The target is a carboxymuconolactone decarboxylase family protein from an unclassified Mesorhizobium, and the sequence shown may be one domain of it.

Target sequence: MSGPTTAATGRVSSRRRFIEAAFIAASSFAISRSGQAMASETHEDRFSRGLEMLRRIGGENFDGPINALAETSADLSRFTVEYPYGDVLSRPGLDLPLRQLCTVSMLLADGSAQPQLKFHIAGFLNAGGTPEAIVELLFVSVAVLG

The site is mostly helical. Its nonpolar surface includes L108, L117, I121, L125, P131, V135, L138, F139 and V142, interspersed with the polar side chains of Q114, K118, N126 and E132.

The starting design is a 71-residue minibinder: SLKELIISAFEVLLDRAGKDPEFAERVKKIIDDLPGSKLADIYEKVVLKNDSEDPKVIEIYRKIAEKIASQ

Co-folded model of the target and the binder:
């Protein structure tokens, strides 16, 4: 009878997870105060950064897909915010517009669904990319893929 | 696929152009400045088989067709 097996996310399951998270956070803070300055980010830091990145790319309706995913699985929704957006797209070694353009190119080559492709093309523009660069991508795509 | 990329890119550009007049001017300039032969390839591969009902997309593709015909 673990909380994860309670499909309806009963109050007992949610309350237990909240209490466990609070205890872990308090214990981690007390134990790893100096270690955290040297070792790693918290899950809250990754999530906050991922959400900010998602707002930058997604504009007005940035959270619709992750809210819909959360109805299926809160963990999958959280992982989607933390990893691709918090950990990968937020890295400093490549400008965000360039990361978005790379993402568009890979989605095209892999044959991804139209909504994801449109989301990241718009994300490129939202990140400061130009319409001229999108057209240049089309020229490259015709030469390489066509 | 390349067709999906081209359609998606123009749909995003046209949607934003409909909401932002300065952006619309950039898109108009892009279309006016495209090379005729490369644009003809894009047009033939994508536009002639695209059944879009969006008036702004139709207008953009009509301008492309006119440019090609004038060559």
């Amino acid at each position: 009878m673990s909380g994860p097996t309670t499909a309806a996310t009963g109050r007992v399951s949610s309350r237990r997870r909240f209490i466990e998270a609070a205890f872990i956070a308090a214990s981690s803070f007390a134990i790893s105060r100096s270690g955290q300055a040297m070792a790693s980010e918290t899950h809250e830091d990754r999530f906050s950064r991922g959400l900010e990145m998602l707002r930058r790319i997604g504009g007005e309706n940035f959270d619709g897909p992750i809210n819909a995913l959360a109805e299926t699985s809160a963990d999958l929704s959280r992982f989607t915010v933390e990893y691709p957006y918090g950990d990968v797209l937020s890295r400093p070694g490549l400008d965000l517009p360039l990361r978005q353009l790379c993402t568009v190119s890979m989605l095209l080559a892999d044959g991804s669904a139209q909504p994801q492709l449109k989301f990241h093309i718009a994300g490129f523009l939202n990140a400061g990319g130009t319409p001229e660069a999108i057209v240049e991508l089309l020229f490259v795509s015709v030469a390489v893929l066509g | 696929s390349l067709k999906e990329l081209i359609i998606s890119a123009f749909e995003v550009l046209l949607d934003r152009a409909g909401k932002d007049p300065e952006f619309a001017e950039r898109v108009k300039k892009i279309i006016d400045d495209l090379p005729g032969s490369k644009l003809a390839d894009i047009y033939e591969k994508v536009v002639l088989k695209n059944d879009s009902e969006d008036p702004k997309v139709i207008e953009i593709y009509r301008k492309i067709a006119e440019k090609i015909a004038s060559q």

Its first helix runs along the site, while its second covers the target's P131, V135 and F139. All structures and effects on binding described here come from computational prediction, not from measurement. Each mutant is compared with the reference, the best design up to that point, which is initially the starting design.

In simulations of the complex, the R16I+F23Q mutant is predicted to bind far less favorably than the reference. In the reference, binder R16 lies against target L125 and hydrogen-bonds to N126, while binder F23 covers L125 and P131. Isoleucine cannot form that hydrogen bond, and glutamine replaces an aromatic face with a polar amide. The mutant cannot be placed reliably, perhaps because both supports around L125 change together.

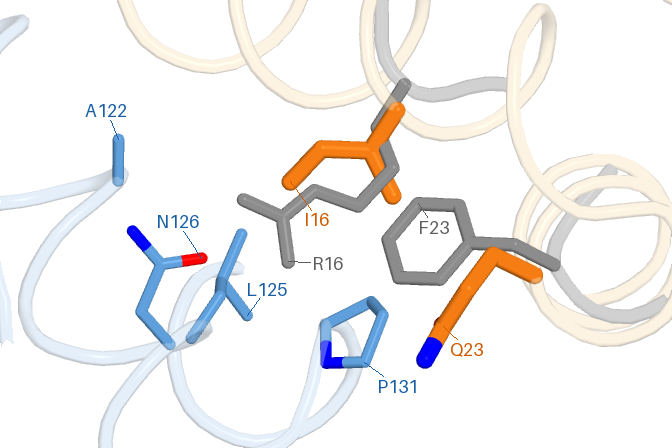
R16I+F23Q near target L125, N126 and P131, with old side chains in gray, new ones in orange and target residues in blue. Each close-up shows one of several predicted models, with close polar atoms joined by dashes; the description keeps to bonds found in a majority of the models.

The modelled interaction of R16P+P35Y loses much strength against the reference, and no dependable binding geometry emerges. Proline gives up the arginine's contacts with target L125 and N126 and probably distorts the first helix. Tyrosine replaces a binder proline that rests on target F139, but its effect cannot be separated out.

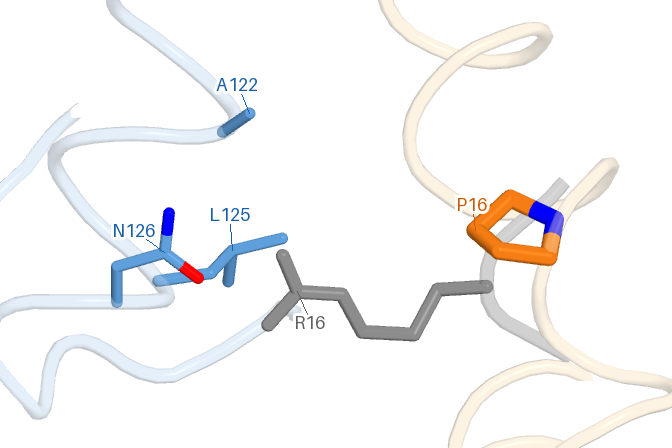
R16P beside target A122, L125 and N126.

Taken as a pair, L13Y+R16G appears to strongly disfavor binding in the prediction. Binder L13 normally meets target P131, where tyrosine may be too bulky, and glycine leaves no side chain to reach L125 or N126. The placement is again uncertain. These failures all remove R16, which suggests that it matters, although it is never changed alone.

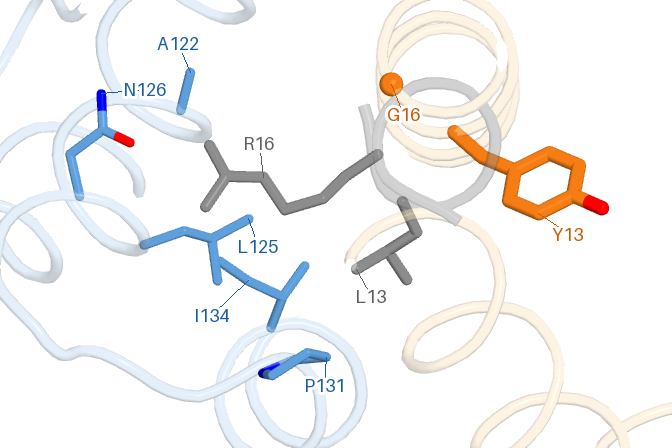
L13Y+R16G with target L125, N126, P131 and I134.

Predicted affinity for A9S+P35F goes up, and this mutant becomes the reference. Serine stays small and keeps the alanine's contact with target L138, whereas F35 gives up the proline's contact with F139 and finds no lasting partner. Elsewhere, binder L13 gains target L125, and I68 and Q71, at the binder's C-terminal end, arrive on F139. The benefit may therefore come from a repacking of the binder, with neither mutation individually creditable.

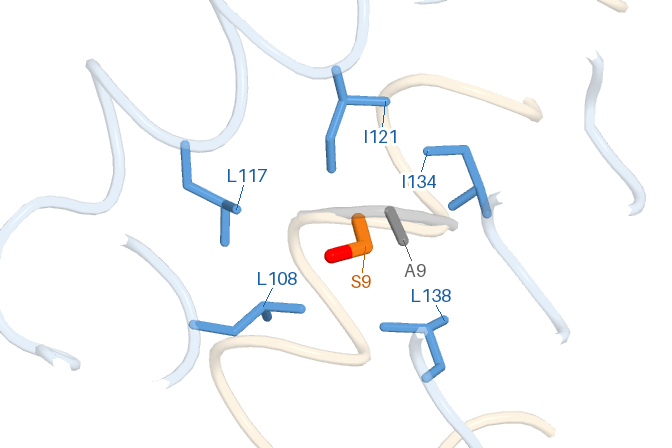
A9S among target L108, L117, I121, I134 and L138.

Scoring E11R+R26I suggests poorer predicted binding to the target. Binder E11 forms a salt bridge with target K118, and R26 forms another with E132 while lying along T130 and P131. R11 brings a like charge toward the lysine and makes no persistent contact, and I26 only grazes P131 and E132. The loss of both charge pairs is the likely cause.

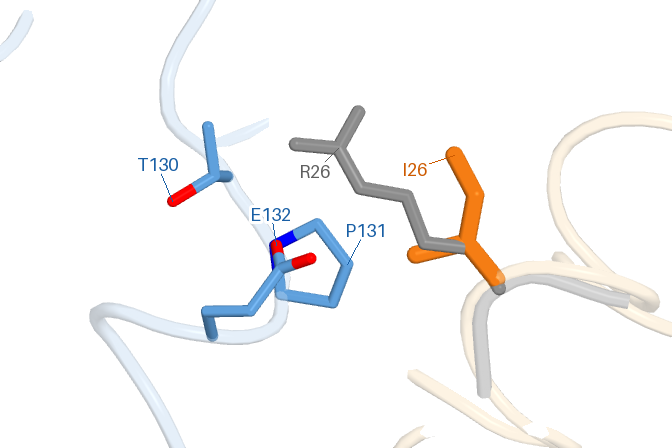
R26I next to target T130, P131 and E132.

The L5F+A69V mutant is predicted to bind less favorably than the reference. Binder L5 fits against target L108, G111, Q114 and L117. Phenylalanine keeps L108 and L117 but turns toward V104, I121, L137 and L138, and the binder's S9 and F10 lose their hold on L138, with F10 also leaving V135. The larger ring may gain its contacts by displacing the rest of the helix. Meanwhile, V69 lacks even the alanine's faint contact with target V142.

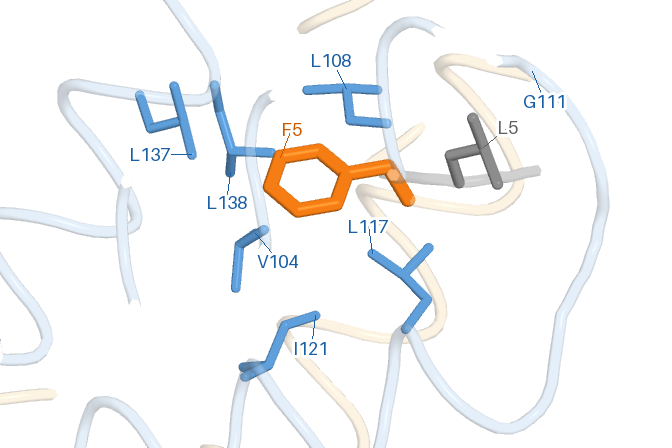
L5F with target V104, L108, G111, L117, I121, L137 and L138.

The computed interaction of E11D+F23W loses strength against the reference. Binder D11 still pairs with target K118, and W23 still covers L125 and P131, so the contacts do not explain the decline. The shorter acid or the larger ring may simply fit less well.

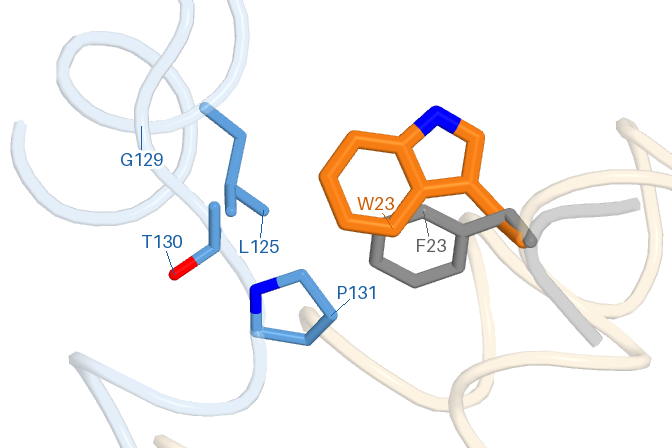
F23W near target L125, G129, T130 and P131.

Together, S8A+I68D appears to be strongly unfavorable for modelled binding. Binder A8 remains against target Q114 and K118 but lacks the hydroxyl with which serine bonds to Q114. Binder I68 lies on L138 and F139, a nonpolar surface poorly suited to a carboxylate, and D68 disengages from it. The contacts of binder L13 with L125 and of Q71 with F139 also disappear, undoing the repacking seen with A9S+P35F.

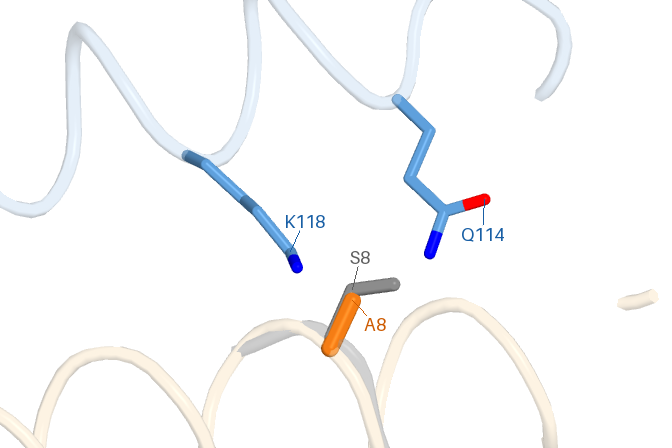
S8A beside target Q114 and K118.

Predicted affinity for E4R+S9D drops sharply, and the mutant has no well-defined position on the target. Binder E4 only brushes target Q114, whereas S9 sits against L138 in hydrophobic surroundings. The cost of burying an aspartate there is the more plausible explanation, though R4 may contribute.

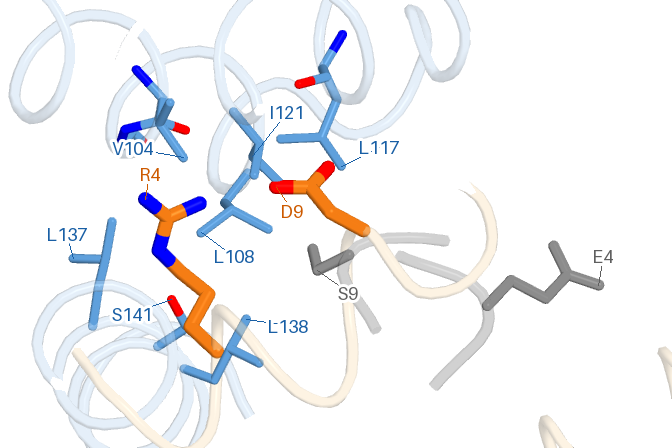
S9D and E4R, laid onto the earlier design's pose, with target residues including L108, L117, I121 and L138.

Scoring S8A+F35P points to poorer computed binding. Binder A8 touches target L117 and K118 but again forfeits the hydrogen bond to Q114, and the restored P35 makes only marginal contact with F139. The backbone of binder E4 now bonds to Q114, while L5 shifts from G111, Q114 and L117 to L138. The decline is milder than with S8A+I68D, which hints that D68 carries a cost of its own.

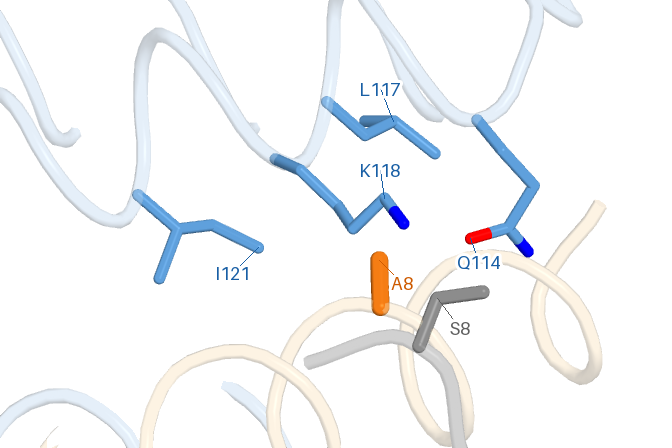
S8A with target Q114, L117, K118 and I121.

In simulation, R16Q+I68Q is expected to bind much less favorably than the reference and yields no trustworthy arrangement. Glutamine can donate hydrogen bonds, but at binder position 16 it may be too short to span target L125 and reach N126. At position 68 it offers a polar amide to L138 and F139 in place of a hydrocarbon side chain.

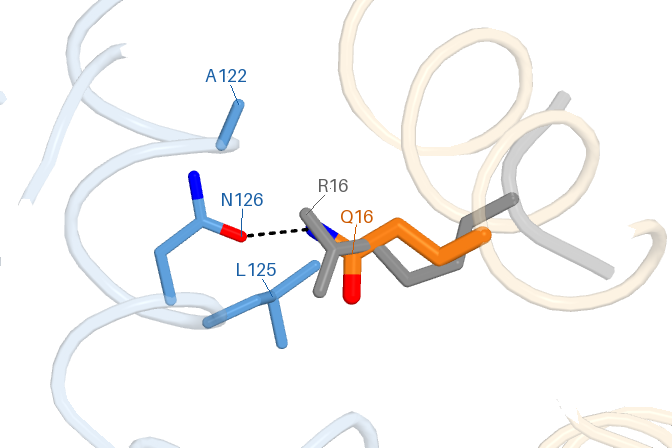
R16Q near target A122, L125 and N126.

The predicted interaction of R26I+I68K is far weaker than that of the reference. The pair removes the salt bridge to target E132 and puts a charge where isoleucine covers L138 and F139. The binder's placement becomes unreliable, which does not happen when R26I accompanies E11R, so K68 is probably part of the problem.

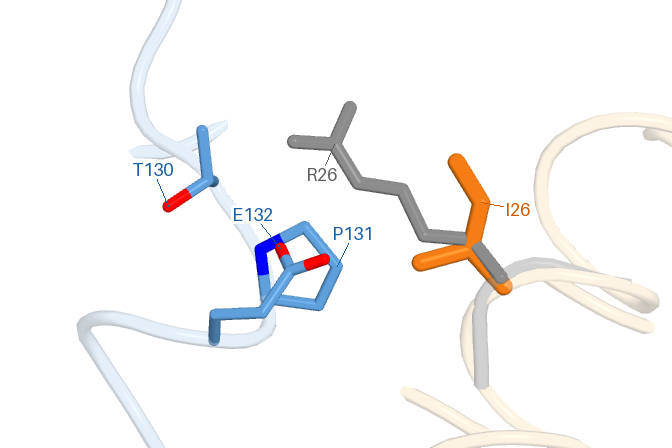
R26I beside target T130, P131 and E132.

Taken as a pair, D51N+A69L appears to favor binding in the model, and both mutations pass into the reference. Binder position 51 lies in a loop and has no regular contact with the target before or after. L69 settles against target V142, which alanine scarcely reaches and valine, in L5F+A69V, does not engage. The longer nonpolar side chain is a plausible source of the gain, although an indirect effect of N51 cannot be excluded.

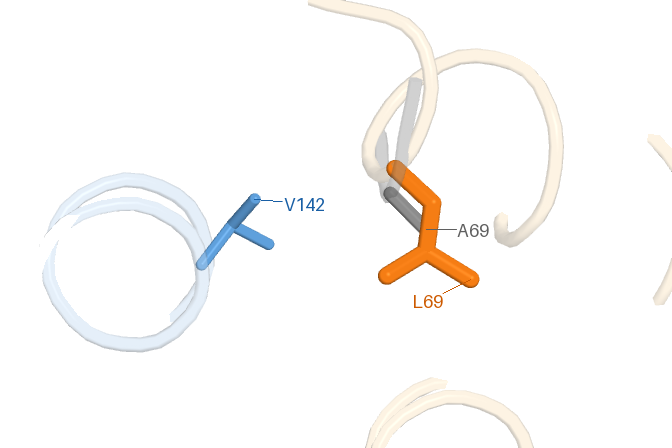
A69L next to target V142.

Predicted affinity for I6M+F23Y falls steeply. Binder M6 keeps target L138 and adds V142, while Y23 keeps L125 and P131 and adds a hydrogen bond to the backbone of G129. These contacts give no account of the loss, and they show that added interactions need not improve a prediction. Methionine's flexibility or the cost of stripping water from the tyrosine hydroxyl could be involved.

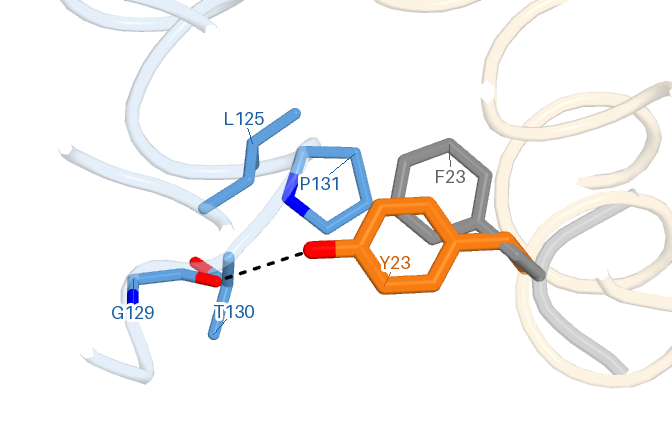
F23Y with target L125, G129, T130 and P131.

Scoring V12Y+L13I suggests much poorer modelled binding, with no credible docking geometry. Binder V12 nestles among target K118, I121 and A122, and in this reference L13 touches L125, P131 and I134. Tyrosine probably overfills the valine's space, and the β-branched isoleucine may not reproduce leucine's fit.

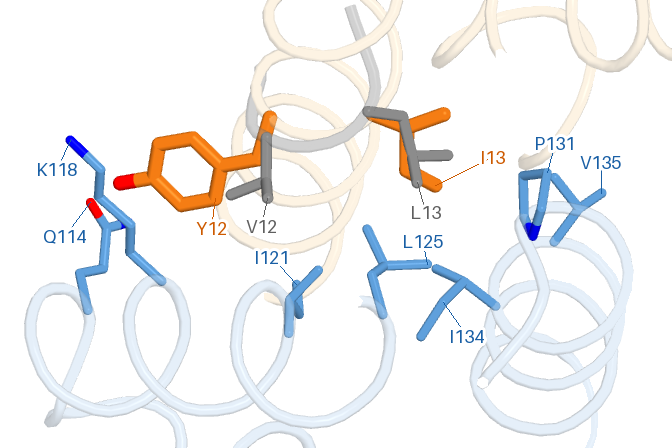
V12Y+L13I among target residues including K118, I121, L125, P131 and I134.

In simulations of the complex, L14F+D33S is predicted to bind more favorably than the reference and replaces it. Neither binder position, in the first and second helices respectively, holds a contact with the target before or after mutation. The interface contacts thus offer no explanation, and any benefit is presumably indirect, through the binder's own packing or its reduced negative charge.

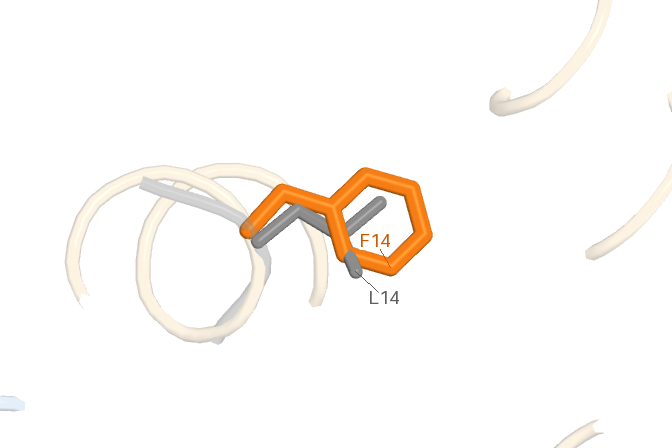
L14F, with no target residue close enough to be drawn.

The modelled interaction of L5F+V12H loses a great deal of strength against the reference. Binder F5 again trades target G111 and Q114 for I121, L137 and L138. H12 keeps the valine's partners and adds a hydrogen bond to the backbone of K118. Binder E4, L13 and I68 also gain contacts, but L2 leaves target S141, S8 no longer rests on K118, and S9 leaves L138. The larger side chains seem to unseat the first helix.

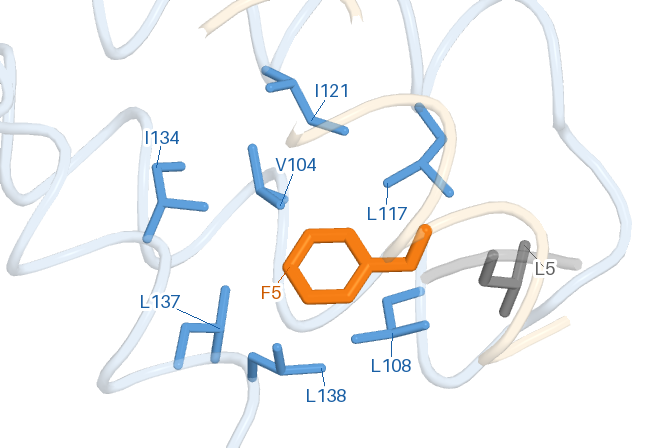
L5F with target V104, L108, L117, I121, I134, L137 and L138.

The best design overall carries A9S+L14F+D33S+P35F+D51N+A69L. It is predicted to bind far better than the starting design, with a confidently modelled interface.

Final sequence: SLKELIISSFEVLFDRAGKDPEFAERVKKIIDSLFGSKLADIYEKVVLKNNSEDPKVIEIYRKIAEKILSQ

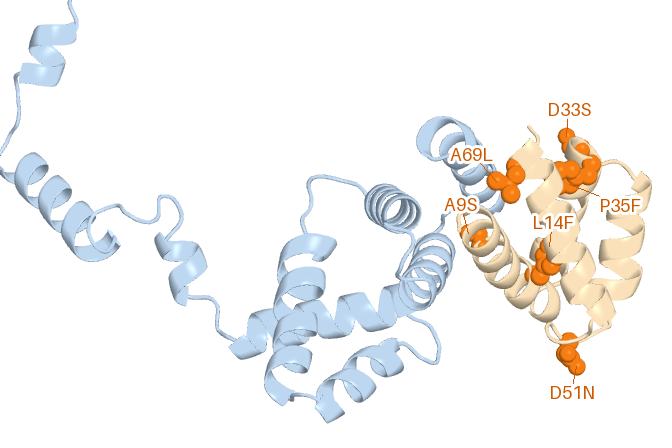
The final complex, with the target in pale blue, the binder in pale orange and the side chains that differ from the start as orange spheres.

The predictions favor a first helix that sits closely on this target, with side chains of modest size: binder L2 on S141 and V142, L5 on L108 and L117, a small uncharged residue at position 9 on L138, V12 on I121 and A122, and L13 on P131. Binder I6 and F10 add cover for L138, F23 for L125 and P131, I30 for P131 and V135, and L34 and I68 for F139. Leucine at position 69 belongs to a favored pair, though its contact with V142 is not among those of the final model.

Around this nonpolar core, the favored designs keep matched polar partners: a hydroxyl at binder position 8 for target Q114, glutamate at 11 for K118, and arginines at 16 for N126 and at 26 for E132. Since mutations come in pairs, each positional preference is an inference. The predictions argue against aromatic rings at positions 5 and 12, larger rings at 23, aspartate at 9, polar or charged residues at 68, and any replacement tried for R16. They favor preserving the existing fit over adding contacts that disturb it, and they leave room for gains from positions that do not touch the target.